# Reshaping a minibinder for a metal-dependent transcriptional regulator

The binder covers a largely helical surface of a metal-dependent transcriptional regulator from Chloroflexota, where aromatic and aliphatic side chains lie alongside a few polar ones. Every structure and binding effect described here is computed rather than measured.

Target sequence: MNVLRRQRLWEVFLHDHLKIEWALIYEFACALEHATAPEVTEALAVFLGEPTVCPRGNPIPSADGSFKPVDGFPLSELEVGGRARVMAVNATATDVLRYLQERAILPGSEVKVLEAAPLQGPLTLLVGNGETALGLSMAEFVLVKRIKP

Starting binder, 91 residues: DDDDEEIDFARDLLKDFYRDPRRYLSDREKKIVRVLLRLFRRIRKPEDKEFFILVLELVLKEIARKNKKAQKYFERFEREIERLRRRRRRR

Predicted structure:
């Protein structure tokens, strides 16, 4: 039984078809996953057009359990002055997801590290036109890929 | 619209199921039904309505398999959805 496949297919339906707020999709999908038989899972996959990536940027495993890992590294490891695109958010707590959503830190967003405070202090990020601070523990949940200046 | 009748019925049935004072549902099942109830306000496209009715049927079937006290709600869902679909076909 592939729990990740069921849960992530639900995320696509909730987000893309029902327009549920991004920060809530994991919580709703997790609840619905518990009531999802294999036949429902596969009907959902067919209905959605066999998506391979969920709205959090995480891979949706195939029916056989295979998937391609996210190509990226934690935002906490991006150097000062570095620019990157958010590839995935692997956090599951609604309050963490909402914190990131409120700062526009979502798959597809561009970020730049303006400053890294010492002693494991927060990063200061430019996200679109706004500056925001993000703690390193939250930055660990955000997978990014470098983009050229 | 015919799809709206099915959705309205399904919503009302799930409300009755959720609020049944005899506590047919486990805490997990209550959370599932509560989430489904919140989704009814978001369904707009005909294809999404049709798919959501299928999902509800299968979820209720699964709950009824594990919780015999829920069987009457599943049977009522099956009967009334079929009746509404017959009425739609005659038009």
């Amino acid at each position: 039984m592939n729990v990740l496949r069921r849960q992530r297919l639900w995320e696509v339906f909730l987000h893309d078809h029902l327009k549920i707020e991004w920060a809530l999709i994991y919580e709703f999908a997790c609840a619905l996953e518990h009531a999802t038989a294999p036949e429902v899972t596969e009907a959902l996959a067919v209905f959605l057009g066999e998506p391979t990536v969920c709205p959090r940027g995480n891979p949706i495993p195939s029916a056989d359990g295979s998937f391609k890992p996210v190509d990226g590294f934690p935002l906490s490891e991006l150097e000062v002055g570095g620019r990157a695109r958010v590839m995935a958010v692997n956090a599951t707590a609604t309050d963490v997801l909402r914190y990131l959503q409120e700062r526009a830190i979502l798959p597809g967003s561009e970020v730049k590290v303006l400053e890294a405070a010492p002693l494991q202090g927060p990063l200061t990020l430019l996200v679109g036109n706004g500056e925001t601070a993000l703690g390193l523990s939250m930055a660990e949940f955000v997978l990014v890929k470098r983009i050229k200046p | 619209d015919d799809d709206d009748e099915e959705i309205d019925f399904a919503r009302d049935l799930l409300k009755d199921f959720y609020r049944d004072p005899r506590r047919y549902l486990s805490d997990r099942e209550k959370k599932i039904v509560r989430v489904l109830l919140r989704l009814f306000r978001r369904i707009r496209k005909p294809e999404d309505k049709e798919f959501f009715i299928l999902v509800l049927e299968l979820v209720l079937k699964e709950i009824a398999r594990k919780n015999k006290k829920a069987q009457k709600y599943f049977e009522r869902f099956e009967r009334e959805i079929e009746r509404l679909r017959r009425r739609r076909r005659r038009r």

Each variant is built from and compared with the reference, the best design up to that point. Residues belong to the binder unless identified as the target's.

## Lys31→Arg and Asp48→Tyr

Lys31 in helix 2 grazes target Glu27, while Asp48 in helix 3 hydrogen-bonds to target His17. Should I worry about making them arginine and tyrosine?

Result: Yes, binding is predicted to worsen, and both are discarded. No reliable pose emerges, so contacts cannot explain the decline.

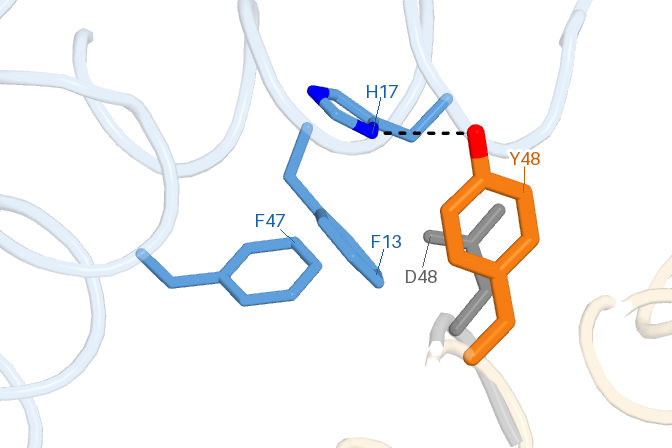
Asp48→Tyr near target Phe13, His17 and Phe47, with the old side chain gray, the new orange and target residues blue. Here and below, any dashes link polar atoms that lie close in one sampled model; the text counts only contacts that most of the models share.

## Leu39→His and Phe51→Tyr

Leu39 in helix 2 nestles among target Leu14, Leu18, Ile20 and Phe28. Phe51 in helix 3 meets target Phe13, Leu44 and Phe47. What is the verdict on histidine and tyrosine here?

Result: Unfavorable, with weaker predicted binding, so the reference stays. The pose is uncertain, but both replacements bring polar groups to greasy patches, where shedding water may be costly.

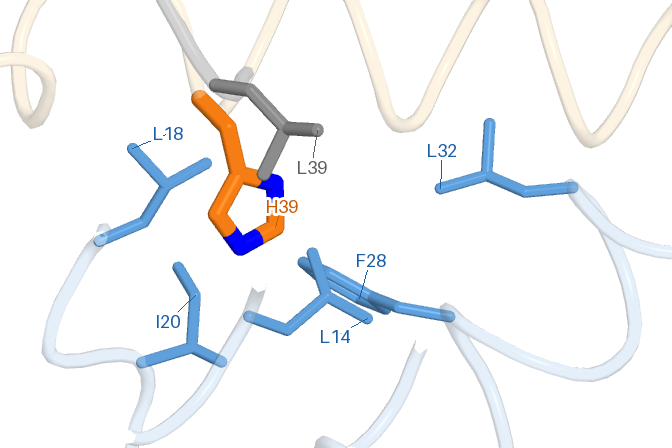
Leu39→His, laid onto the earlier pose, among target Leu14, Leu18, Ile20 and Phe28.

## Leu36→Met, Arg38→Tyr and Asp48→Arg

In helix 2, Leu36 rests on target Leu32 and Arg38 on target Phe28; Asp48 bonds to target His17. Is binding up, down or flat with methionine, tyrosine and arginine, respectively?

Result: Down, by prediction, and none is kept. Without a dependable pose, the cause stays open.

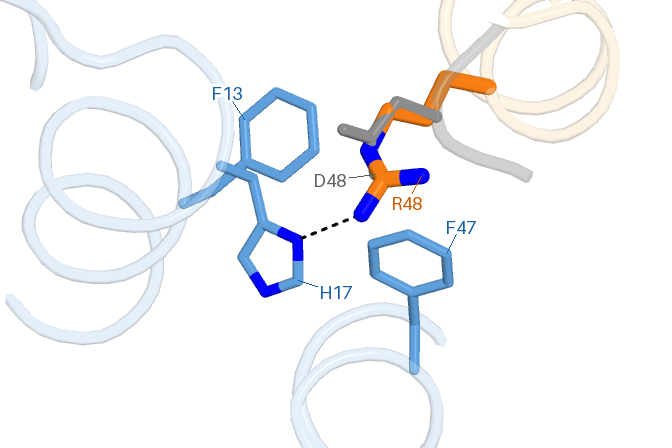
Asp48→Arg near target Phe13, His17 and Phe47.

## Ile43→Leu and Phe51→Gln

Ile43, in a loop, brushes target Leu18, while Phe51 occupies its hydrophobic patch. Do leucine and glutamine gain or lose affinity?

Result: They lose predicted affinity and are dropped. The binder cannot be placed with confidence, though losing the aromatic ring is a plausible cause.

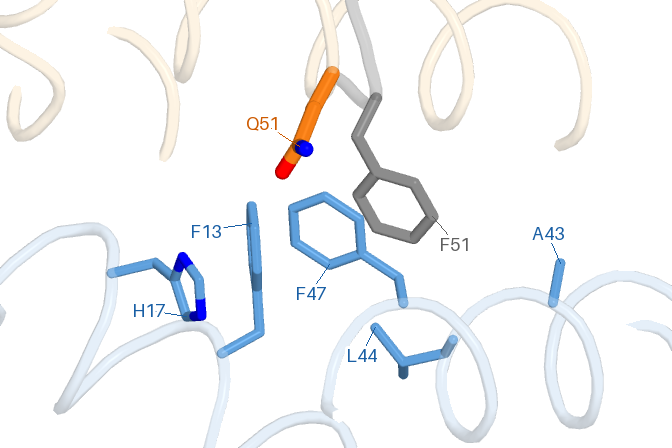
Phe51→Gln, laid onto the earlier pose, near target Phe13, Leu44 and Phe47.

## Ile43→Val and Glu47→Arg

Ile43 skims target Leu18, and Glu47 in helix 3 just reaches target Phe47. True or false: valine and arginine here would favor binding?

Result: True, as computed, and both carry forward. Val43 keeps the faint contact, while Arg47 lies against target Phe47 and hydrogen-bonds to its backbone. Arginine can donate a bond to a carbonyl as glutamate cannot, which may contribute to the pair's gain.

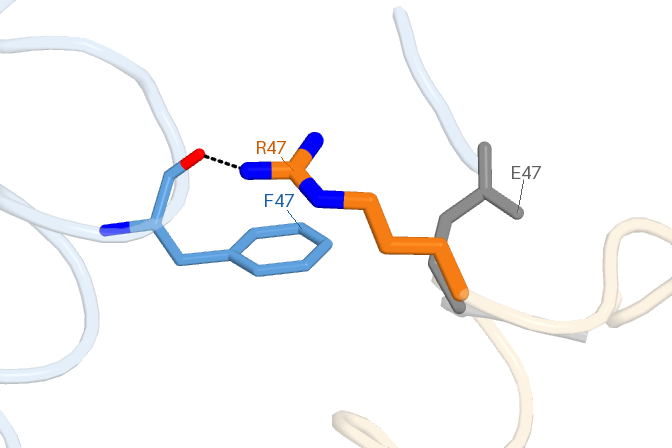
Glu47→Arg beside target Phe47.

## Ile32→Ala and Arg42→His

In helix 2, Ile32 presses on target Ala35. Arg42 lies across target Leu18 and Ile20 and hydrogen-bonds to the backbone of target Lys19. Are alanine and histidine here a cause for concern?

Result: No, predicted binding improves greatly, and both are adopted. Ala32 only grazes target Ala31, Leu32 and Ala35; His42 keeps the packing but loses the hydrogen bond. These contacts do not explain the gain, although smaller side chains might let the helix settle more comfortably.

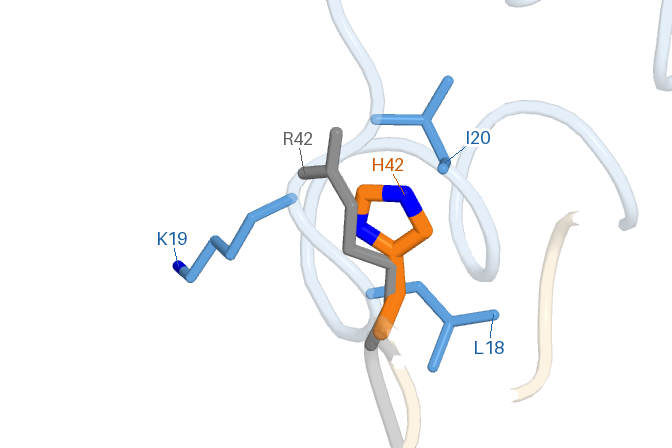
Arg42→His beside target Leu18, Lys19 and Ile20.

## Pro21→Gln, Arg28→Asp and Arg38→Lys

Pro21 in helix 1 makes no lasting target contact. In helix 2, Arg28 leans on target His34 and Arg38 on target Phe28. What is the verdict on glutamine, aspartate and lysine?

Result: Favorable, with stronger predicted binding, so all three enter the reference. Gln21 stays off the interface, Asp28 still meets target His34, and Lys38 touches target Phe28 only lightly. Reducing positive charge on an arginine-rich helix might help, but the contacts offer no clear reason.

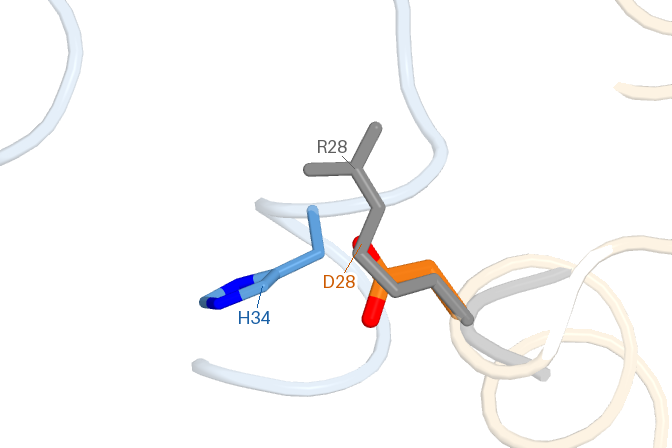
Arg28→Asp beside target His34.

## Asp28→Leu, Leu36→Phe and Asp48→Glu

Asp28 meets target His34, Leu36 meets target Leu32, and Asp48 bonds to target His17. Is affinity lost or gained with leucine, phenylalanine and glutamate?

Result: Lost, in the prediction, and the reference stands. Each retains its packing partner, but Glu48 lacks the hydrogen bond. Added bulk may fit poorly, though no single replacement can be blamed.

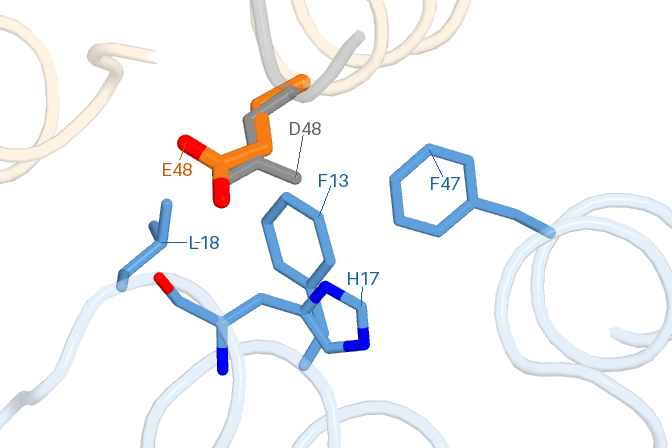
Asp48→Glu near target Phe13, His17 and Leu18.

## Val33→Ile and Asp48→Thr

Val33 in helix 2 has no regular target partner, whereas Asp48 both touches and bonds to target His17. True or false: isoleucine and threonine would favor binding?

Result: False; predicted binding is about the same, and neither is kept. Thr48 trades target His17 for packing against target Phe13, suggesting that the hydrogen bond is replaceable.

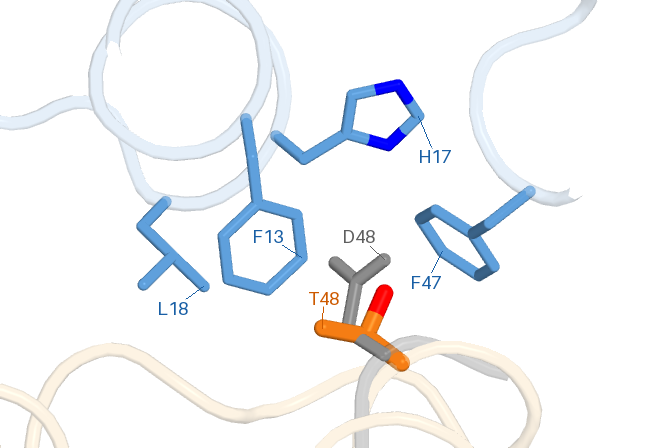
Asp48→Thr near target Phe13 and His17.

## Ala32→Pro and Lys38→Ala

Ala32 lightly touches target Ala31, Leu32 and Ala35, and Lys38 brushes target Phe28. Should I worry about proline and alanine here?

Result: Yes, binding is expected to weaken, and both are set aside. Pro32 rests on target Ala35, but Ala38 has no stable contact and Asp28 loses target His34. Proline lacks a backbone hydrogen-bond donor and may distort helix 2.

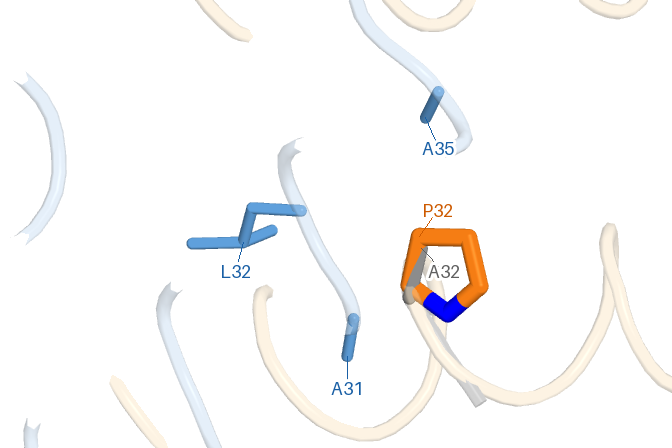
Ala32→Pro near target Ala31, Leu32 and Ala35.

## Val59→Met and Glu62→Asp

In helix 3, Val59 scarcely reaches target Thr36, and Glu62 skims target Ala37. Does binding go up, go down or stay flat with methionine and aspartate?

Result: Up, as modelled, and both carry forward. Met59 settles on target Ala35, Asp62 on target Ala37, and Ala32 now sits against target Leu32. Methionine's reach and aspartate's compactness may together give a closer fit.

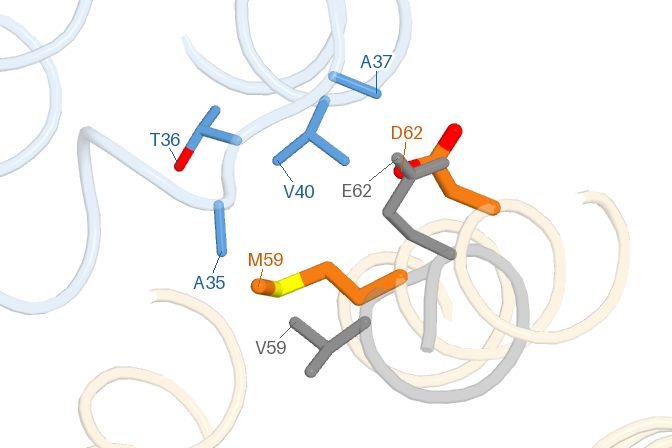
Val59→Met and Glu62→Asp near target Ala35, Thr36 and Ala37.

## Asp28→Leu and Leu39→Ser

Asp28 contacts target His34, and Leu39 sits among target Leu14, Leu18, Ile20 and Phe28. Do leucine and serine gain or lose affinity?

Result: They lose a great deal of predicted affinity and are rejected. The binder shifts, Leu28 disengages, and Ser39 merely grazes target Leu18 and Ile20. Val35, His42 and Val43 also lose packing. Small, polar serine probably cannot cover this hydrophobic patch, although its effect is not isolated.

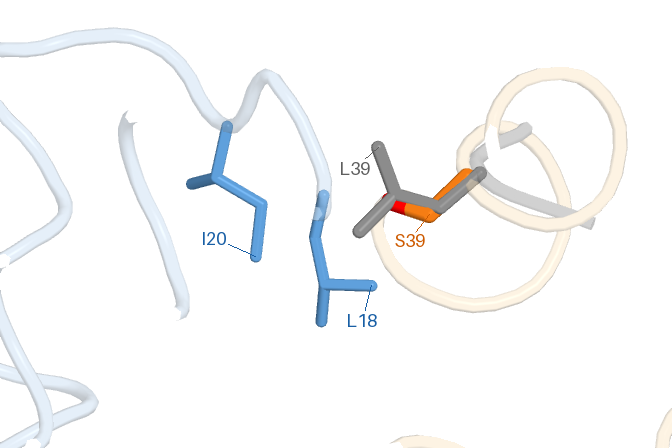
Leu39→Ser near target Leu18 and Ile20, with the old binder laid onto the new pose.

## Ser26→Thr and Asp48→Thr

Ser26, in a loop, has no persistent target contact, while Asp48 bonds to target His17. True or false: threonine at both would favor binding?

Result: False; computed binding is essentially unchanged, and the reference remains. Thr26 stays uninvolved, while Thr48 and Phe52 now meet target Phe13, perhaps offsetting the lost bond.

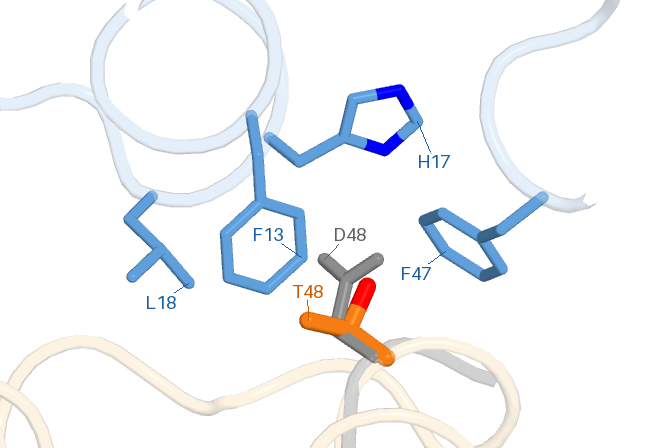
Asp48→Thr near target Phe13, His17 and Phe47.

## Ala32→Leu and Val55→Asn

Ala32 sits against target Leu32, and Val55 in helix 3 against target Trp10. What is the verdict on leucine and asparagine?

Result: Unfavorable, with weaker predicted binding; neither is retained. Leu32 also reaches target Ala35, and Asn55 stays on target Trp10. Lys31 and Val35 gain target Ala31, and Phe51 gains target Trp10, but Val35 loses target Leu32 and Asp62 loses target Ala37. Leucine may crowd the interface, or the polar amide may suit tryptophan poorly.

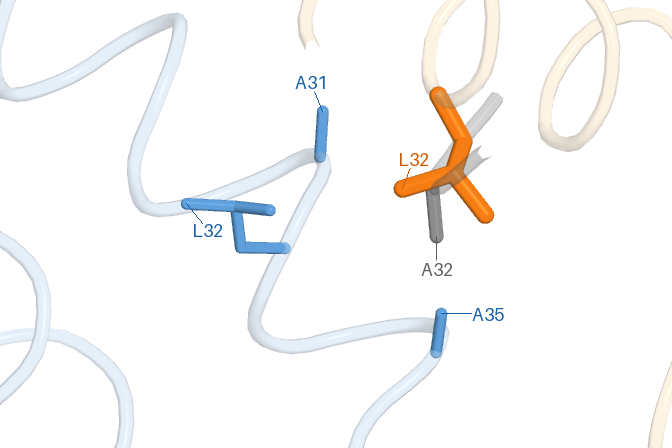
Ala32→Leu near target Ala31, Leu32 and Ala35.

## Ala32→Val, Arg47→Gln and Asp62→Asn

Ala32 meets target Leu32, Arg47 bonds to the backbone of target Phe47, and Asp62 rests on target Ala37. Is binding up, down or flat with valine, glutamine and asparagine?

Result: Down, as computed, so the reference holds. Val32 adds target Ala35, Gln47 keeps its packing without the hydrogen bond, and Asn62 only brushes target Ala35. The loosened helix 3 contacts or extra bulk at position 32 could be responsible.

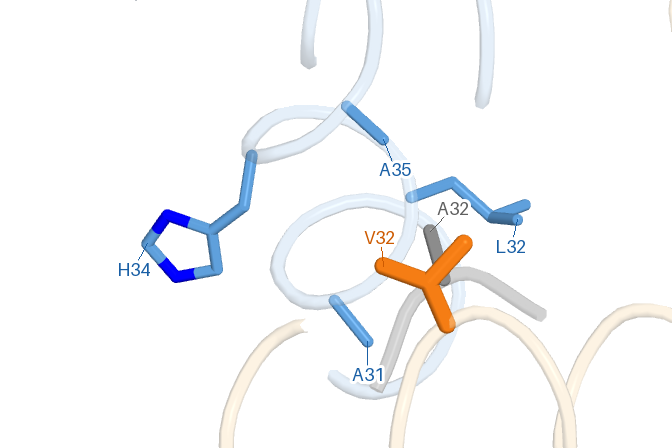
Ala32→Val near target Ala31, Leu32 and Ala35.

## Leu36→Gln and His42→Asp

Leu36 lies against target Leu32, and His42 against target Ile20. Are glutamine and aspartate here a cause for concern?

Result: Yes, predicted binding worsens, and both are dropped. Both contacts persist and Val55 gains target Val40, but Met59 and Asp62 lose their packing. An amide and a carboxylate are probably poor partners for these aliphatic side chains.

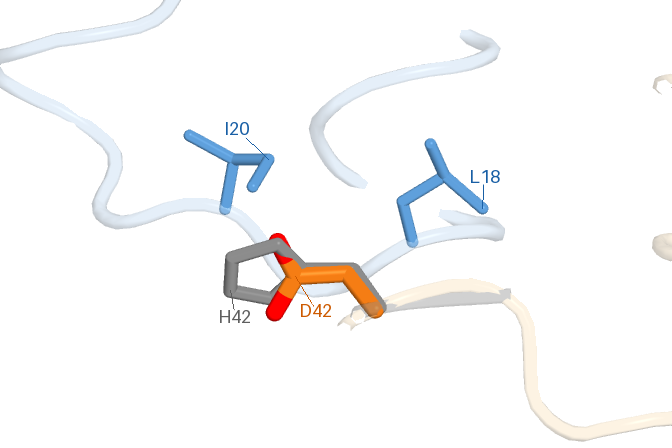
His42→Asp beside target Leu18 and Ile20.

## What does this target want from a binder?

The best design is the reference reached with Val59→Met and Glu62→Asp. It also carries Pro21→Gln, Arg28→Asp, Ile32→Ala, Arg38→Lys, Arg42→His, Ile43→Val and Glu47→Arg. Its interface is confidently modelled, and its predicted binding is far better than at the start.

Final binder: DDDDEEIDFARDLLKDFYRDQRRYLSDDEKKAVRVLLKLFRHVRKPRDKEFFILVLELMLKDIARKNKKAQKYFERFEREIERLRRRRRRR

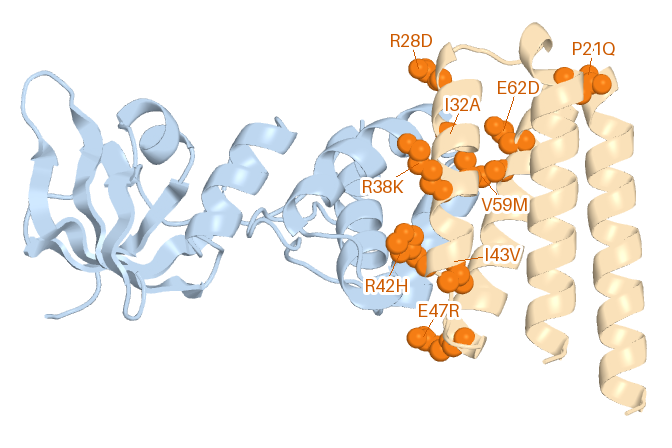
The final complex, with the target pale blue, the binder pale orange and side chains that differ from the start as orange spheres.

The predictions favor a hydrophobic face across helices 2 and 3: Leu39 among target Leu14, Leu18, Ile20 and Phe28; Val35 and Leu36 on target Leu32; Phe51 against target Phe13 and Phe47; Val55 on target Trp10; Leu58 on target Val40; and Met59 on target Ala35. Around it, they favor a small alanine at position 32, histidine at 42, compact aspartates at 28 and 62, and an arginine at 47 that reaches the target backbone. Position 48 accepts aspartate or threonine.

They disfavor variants with polar side chains at 36, 39, 51 or 55, proline or extra bulk at 32, or larger residues at 48. Because replacements always come in groups here, each single-position preference remains an inference.